# A helical minibinder against ClpS

The starting design is an 85-residue minibinder directed at the ATP-dependent Clp protease adapter protein ClpS from Prevotellaceae.

Target sequence: MAQGQTAVKERQDLEIKKPKRYQVLLHNDDVTPMEFVVDILYTCFFKAAEESNAIMLKAHREGKASVGIYSYDVAKSKVEKARRKIDKAKYPLEFTIEPV

Starting binder sequence: GPSPARRARRRHRARRRMLAMVRRFAGSLEGLPKARQRSFLEFAVRFLEFEIRQIAASPDGDSPGAREDIAEARRQIEELRRRLQ

Predicted structure:
């Protein structure tokens, strides 16, 4: 989801540039075992049990939940690591990256 | 360094916050379609069953705090199942 690609964004050339931040979103999934989701959140995103539980609950109630906010390269690296583990286990679990 | 008792208290506090979150989310379903409400209630039961297994398997699983956490999770499961009837 792009942040400001309108004419208003062109005028922002006069402002001090701000670092771009990206959020990683966990999407709701009724198939993947919760034990696996917790493992991914811990090993790839370094979320302890309490935060992992909150993320899973929000994802189910709202369809998706933010896992964290990172620079693009860090978000990409973490999501790629997660995708390798998910693909190996053959689960449909999905993470996406969106600008904040 | 952190003692076993301090780690157990920290885990207990975290579990109480999680259990409160489940109650809050389950209490905020009004306005959603009934199918969506049922879907969340079914998920919440599975989630709490998973949490009970995790608490029981934890290093502090036999502590008084962990036993309280399991009992509260079981109470929530019972309440959720009544809503699903």

The binder lays two helices against a mostly helical face of ClpS. From helix 1, M21, V22 and F25 gather around target L57. Helix 2 presents a row of phenylalanines, F40, F43, F47 and F50, running from target R61 past L57 and M34 to V38. Binder R17 and R53 form salt bridges with target E50 and E35, respectively, and binder E51 hydrogen-bonds to target N53.

All structures here are predictions, and effects on binding are computed from them rather than measured. Every mutation is in the binder, and each variant is built on and compared with the baseline, the highest-ranking design up to that point.

## The phenylalanine-rich face

The variant with A14→F and F50→L ranks worse than the starting design. Binder F14 meets target E50, as the alanine did. Binder F50 lay against target M34, E35 and V38, whereas leucine only grazes the first two, and the salt bridge from binder R53 to target E35 disappears. The smaller side chain may leave this patch underfilled, though the two mutations are not separated.

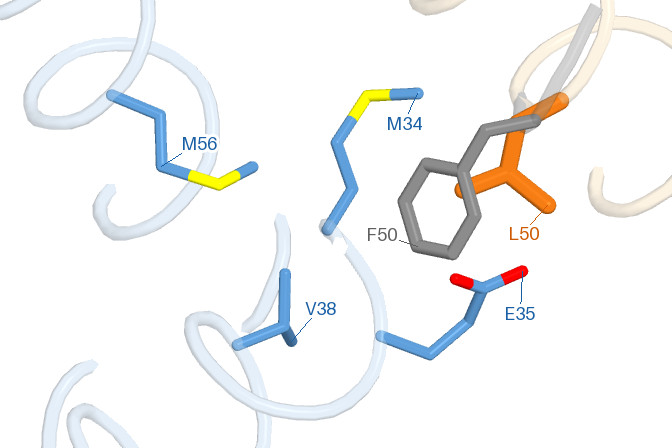
F50→L beside target M34, E35, V38 and M56, with the old side chain in gray, the new one in orange and target residues in blue. Only one of the repeated predictions is pictured each time, with dashes for its possible hydrogen bonds; some don't hold up in repeat predictions, and the text doesn't count them.

Together, F40→Y and F43→Y are predicted to be harmful. Each tyrosine keeps the partners of the ring it replaces: target L57 and R61 for position 40, and target M34, L57 and H60 for position 43. The contacts do not explain the decline.

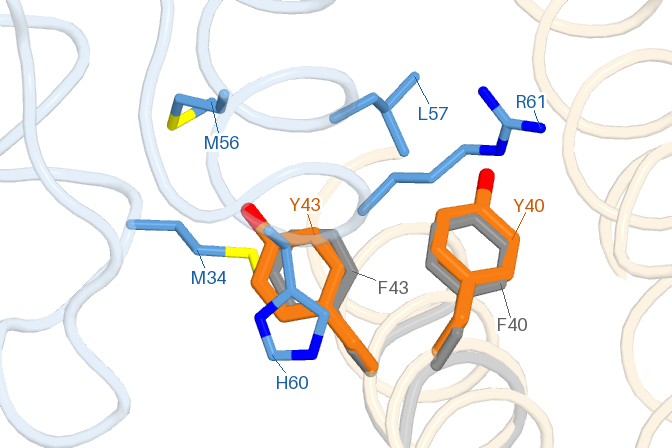
F43→Y and F40→Y among target M34, M56, L57, H60 and R61.

For F25→D with R46→T, the predicted effect is negative. Binder F25 covered target L57, K58 and R61, while aspartate only skims L57 and R61. Binder T46 sits more closely against target M34 than the arginine did. An acid might seem suited to a basic neighborhood, but it probably cannot replace a ring's broad contact with leucine and the hydrocarbon stems of lysine and arginine.

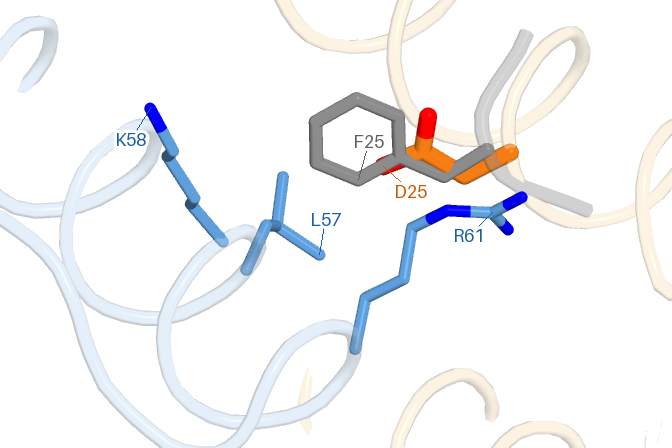
F25→D near target L57, K58 and R61.

Combining F40→D with F43→I is predicted to be severely damaging. The binder can no longer be placed reliably, so no new contacts can be assigned. Both original rings touched target L57, and replacing them with a charge and a shorter, branched side chain plausibly removes too much nonpolar surface.

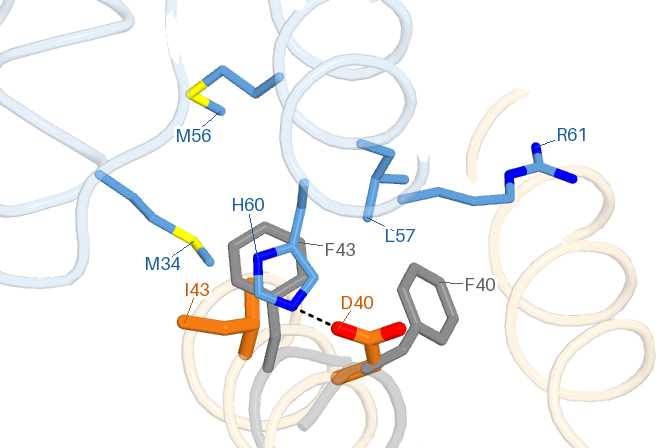
F43→I and F40→D with target M34, M56, L57, H60 and R61.

The pair F43→Y and F47→R ranks far worse. Again the binding arrangement is uncertain. Binder F47 had occupied the space among target M34, N53 and L57, where a charged arginine would probably be costly to bury, although the tyrosine may contribute.

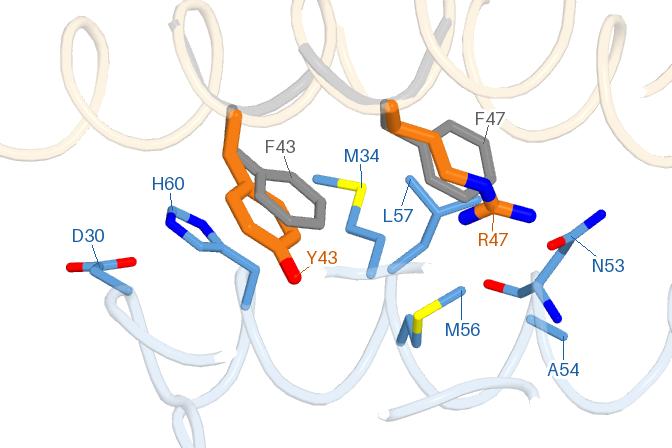
F43→Y and F47→R laid onto the earlier design's pose, near target M34, N53, L57 and H60.

## The loop and the helix beside it

S28→D with L32→M is predicted to be helpful. Binder S28 hydrogen-bonded to target R61, and the aspartate makes both a salt bridge and a backbone hydrogen bond with it. Binder M32 also rests against that arginine, where leucine had no consistent contact. The pair appears to suit both parts of an arginine, its charged tip and its nonpolar stem. This variant becomes the baseline.

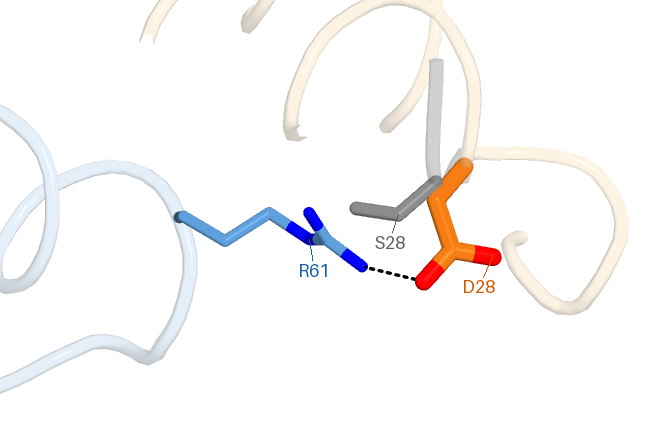
S28→D next to target R61.

A14→N and F43→N are together predicted to destabilize the complex greatly. Binder N14 leaves target E50, and N43 retains only target M34, giving up L57 and H60. The binder shifts, bringing its F40 to target M34 and its F47 to target E35 and M56, while its R46 loses a salt bridge with target D30. A small polar residue at 43 may be unable to hold helix 2 in register.

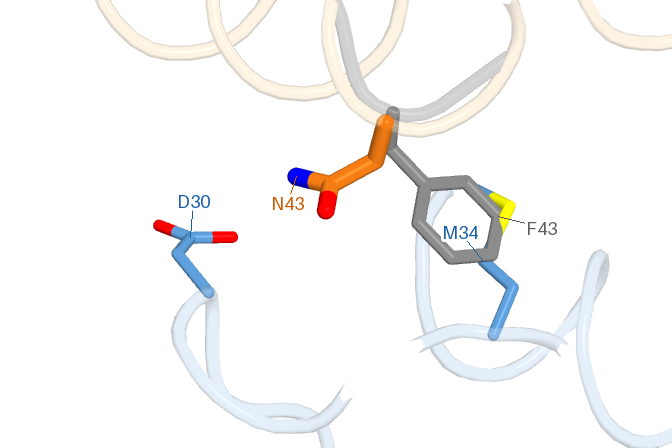
F43→N near target D30 and M34, with the old binder laid onto the new pose.

The double mutation F40→L and F47→L is predicted to be advantageous. Binder L40 keeps the baseline's contacts with target H60 and R61, and L47 keeps target M34, N53 and L57. Elsewhere, binder M21 and E51 settle against target N53, and binder F43 reaches target M56, while binder A14 and V22 lose contact and D28 loses its backbone hydrogen bond. Smaller hydrophobic residues may let their neighbors sit differently. Both leucines are carried into the baseline.

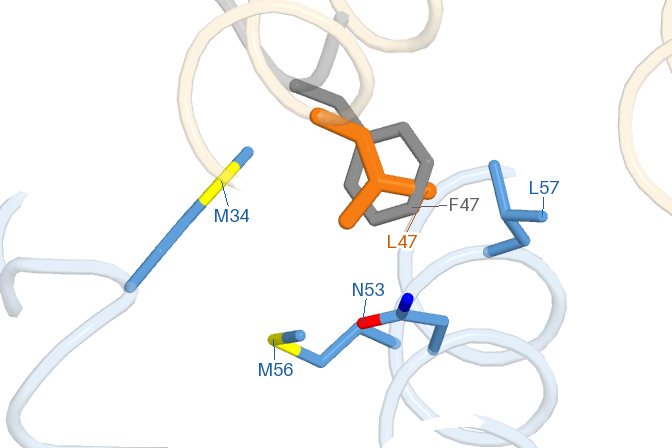
F47→L among target M34, N53, M56 and L57.

## Around target N53 and M34

The variant carrying F50→G and E51→A ranks worse. Glycine gives up binder F50's patch on target M34, E35 and V38, and alanine loses binder E51's hydrogen bond to target N53. The salt bridge with target E50 passes from binder R17 to R15. Lost packing, lost hydrogen bonding and glycine's weak preference for helices could all contribute.

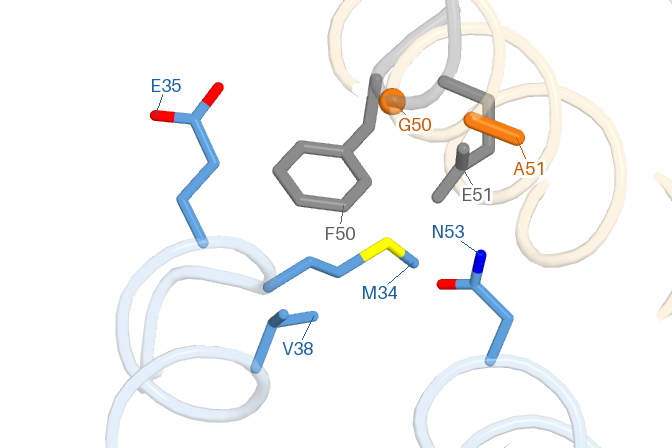
F50→G and E51→A facing target M34, E35, V38 and N53.

M18→L paired with L47→H has a negative predicted effect. Binder L18 preserves contact with target E50 and N53. Binder H47 keeps target M34, N53 and L57 and adds a hydrogen bond to N53, but binder M21 and E51 lose their packing against that asparagine. The new bond may not repay the cost of a polar ring between methionine and leucine.

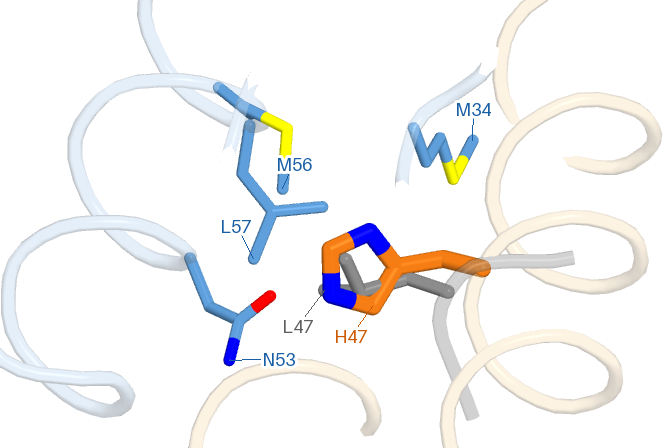
L47→H among target M34, N53, M56 and L57.

Exchanging side chains through L40→F and F43→L is predicted to be strongly harmful. Binder F40 touches target L57 and H60 in place of H60 and R61. Binder L43 holds target L57 and H60 but no longer reaches M34 or M56, and binder R17 loses its salt bridge. The composition is unchanged, so placement matters: the ring appears more useful at 43, where it spans two target helices.

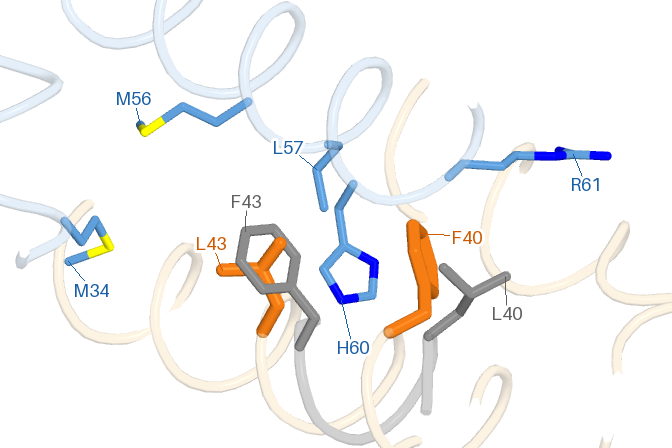
F43→L and L40→F with target M34, M56, L57, H60 and R61.

With M18→Q and R46→Y, the design ranks far worse. Binder Q18 keeps target E50 but loses N53, while Y46 leans on target M34, which the arginine only brushed. Binder R17's salt bridge and the packing of binder M21 and E51 against target N53 also go. These losses may outweigh the added aromatic contact, but neither mutation can be singled out.

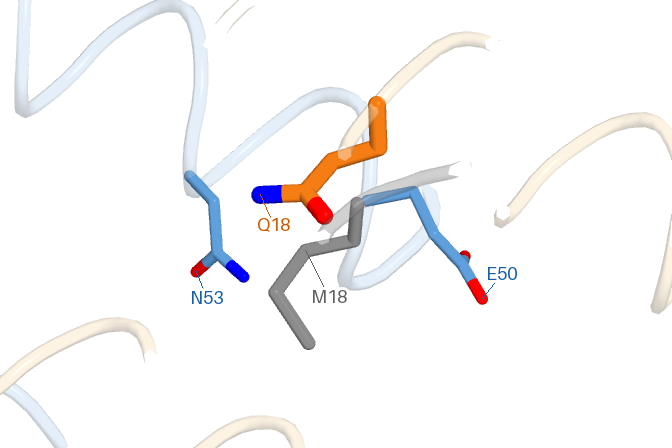
M18→Q beside target E50 and N53.

F43→M together with R46→K is predicted to be highly damaging. Binder M43 retains target M34, M56 and H60 but misses L57. Lysine is as marginal against target M34 as arginine was, and binder S39 gains a hydrogen bond to target H60. A flexible methionine may be a poor substitute for a flat ring that also covers the leucine.

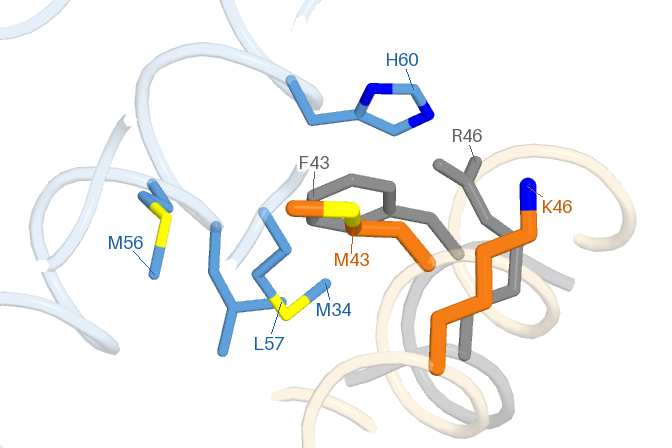
F43→M and R46→K near target M34, M56, L57 and H60.

The predicted effect of F50→K with E51→T is strongly negative. Binder K50 lies along target M34 and E35 and hydrogen-bonds to target N53, but does not reach V38. Binder T51 loses the glutamate's hydrogen bond and scarcely meets target N53. A new polar bond seems insufficient to replace the ring and the acid together.

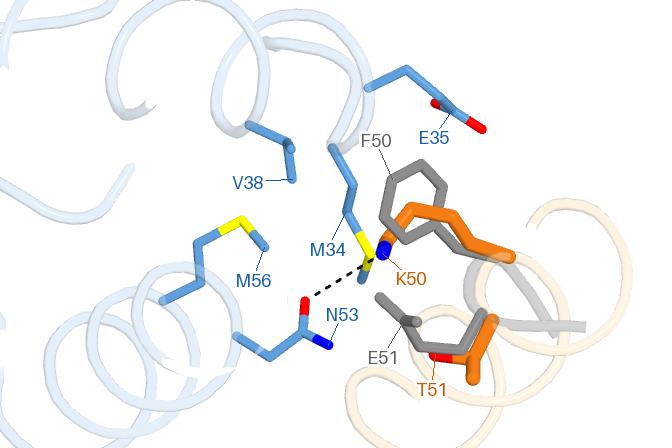
F50→K and E51→T facing target M34, E35, V38, N53 and M56.

## From target L57 to H60 and R61

Shortening two side chains, M18→G and L40→V, is predicted to destabilize the complex. Binder G18 loses target N53 and only just reaches E50, while V40 keeps target R61 but loses H60. Binder V22 regains target L57, but M21 and E51 no longer nestle against target N53. Thinner packing and a lower helix propensity are both plausible costs.

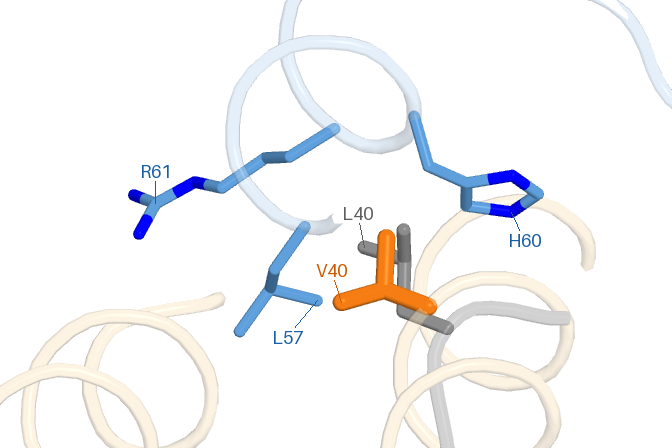
L40→V beside target L57, H60 and R61.

L29→Q with L47→F ranks better. Binder Q29 makes slight contact with target R61, where leucine had no lasting partner, and the restored F47 meets the same target M34, N53 and L57. Binder S39 now hydrogen-bonds to target H60, and binder F25 reaches that histidine too, although binder M18, M32 and L40 each lose contact with a target residue. The gain may come from this rearrangement, and it does not establish that phenylalanine beats leucine at 47. Both mutations enter the baseline.

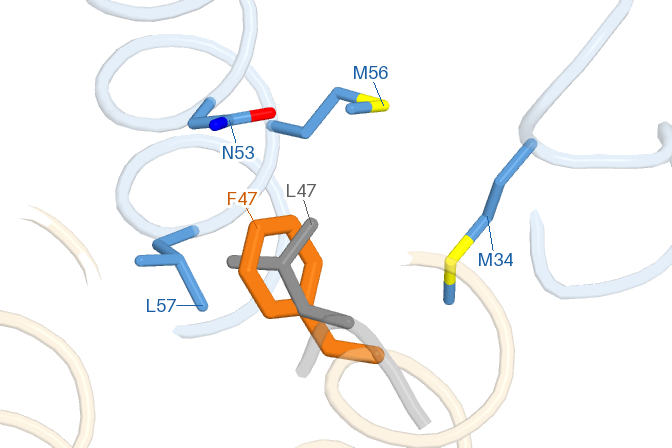
L47→F among target M34, N53, M56 and L57.

R36→E and F47→Y are jointly predicted to be very harmful. Binder R36 hydrogen-bonded to the backbone of target R61 despite the nearby like charge, whereas glutamate finds no stable partner. Binder Y47 hydrogen-bonds to target N53 but loses L57, and binder R46 loses the baseline's salt bridge with target D30. As with histidine, a polar group at 47 may gain its bond at the expense of packing.

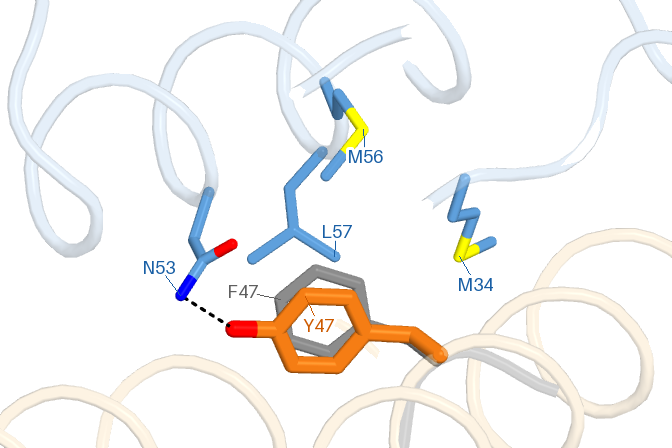
F47→Y among target M34, N53, M56 and L57.

R36→E with F43→Y is predicted to be tolerated, ranking about level with the baseline, which is kept. Binder E36 again disengages, Y43 preserves target M34, L57 and H60, and binder F25 loses its packing against target R61. Because the preceding variant shares R36→E, the comparison points to F47→Y as the likely source of that large decline. Position 43 appears able to accommodate a hydroxyl in this setting.

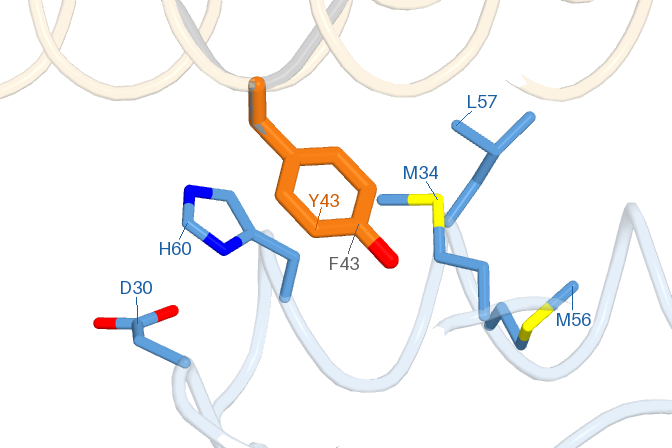
F43→Y with target D30, M34, M56, L57 and H60.

The combination of F43→L and R46→H ranks far worse. No dependable binding arrangement emerges. The mutations remove both the ring spanning target M34, L57 and H60 and the arginine paired with target D30, and either loss could matter.

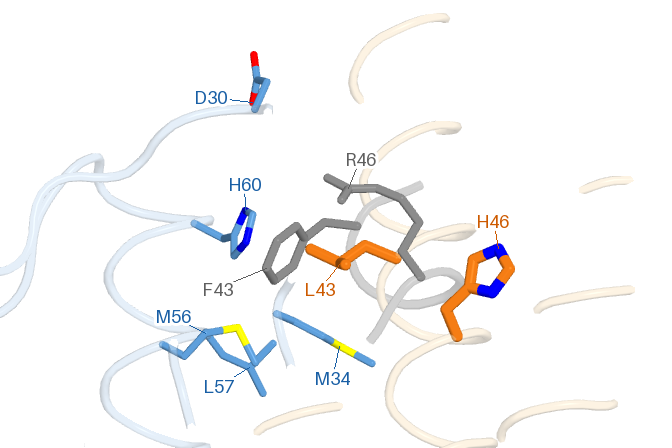
F43→L and R46→H near target D30, M34, M56, L57 and H60.

## The resulting interface

The best design overall carries S28→D, L29→Q, L32→M and F40→L, with position 47 back to phenylalanine. It ranks far better than the start, and its interface is predicted with confidence.

Final binder sequence: GPSPARRARRRHRARRRMLAMVRRFAGDQEGMPKARQRSLLEFAVRFLEFEIRQIAASPDGDSPGAREDIAEARRQIEELRRRLQ

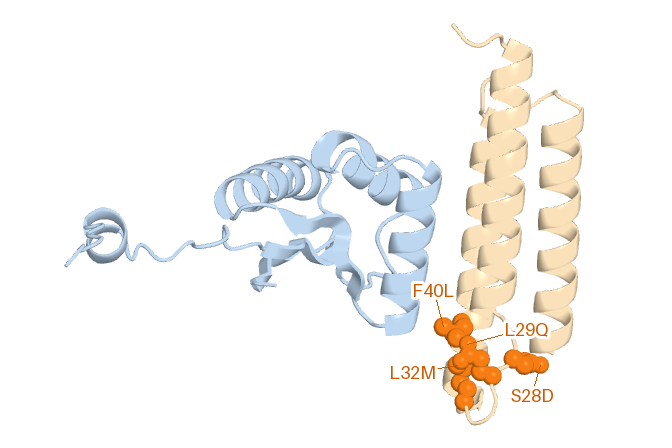
The final complex, with the target in pale blue, the binder in pale orange and side chains that differ from the start as orange spheres.

The predictions favor a hydrophobic core over target M34 and L57, carried by binder F43 and F47 and flanked by M21, F25 and F50. Position 43 prefers an aromatic ring: every nonaromatic replacement belongs to a variant that ranks far worse, though each has a second mutation. Position 47 suits phenylalanine or leucine, and position 40 suits leucine. Phenylalanine at 50 reaches target V38, which none of its replacements does.

Around this core, the favored design pairs binder R17, R46 and R53 with target E50, D30 and E35, respectively. Binder E51 hydrogen-bonds to target N53, S39 to target H60, and R36 to the backbone of target R61, although that last bond appears dispensable. Binder D28, Q29 and M32 arrive in better-ranking variants, yet none is among the final design's main contacts, so their lasting role is uncertain.

The predictions argue against polar or charged side chains at 47, aspartate at 25 or 40, and trimming large interface residues to glycine. On this face of ClpS, a new hydrogen bond is not expected to compensate for lost hydrophobic packing.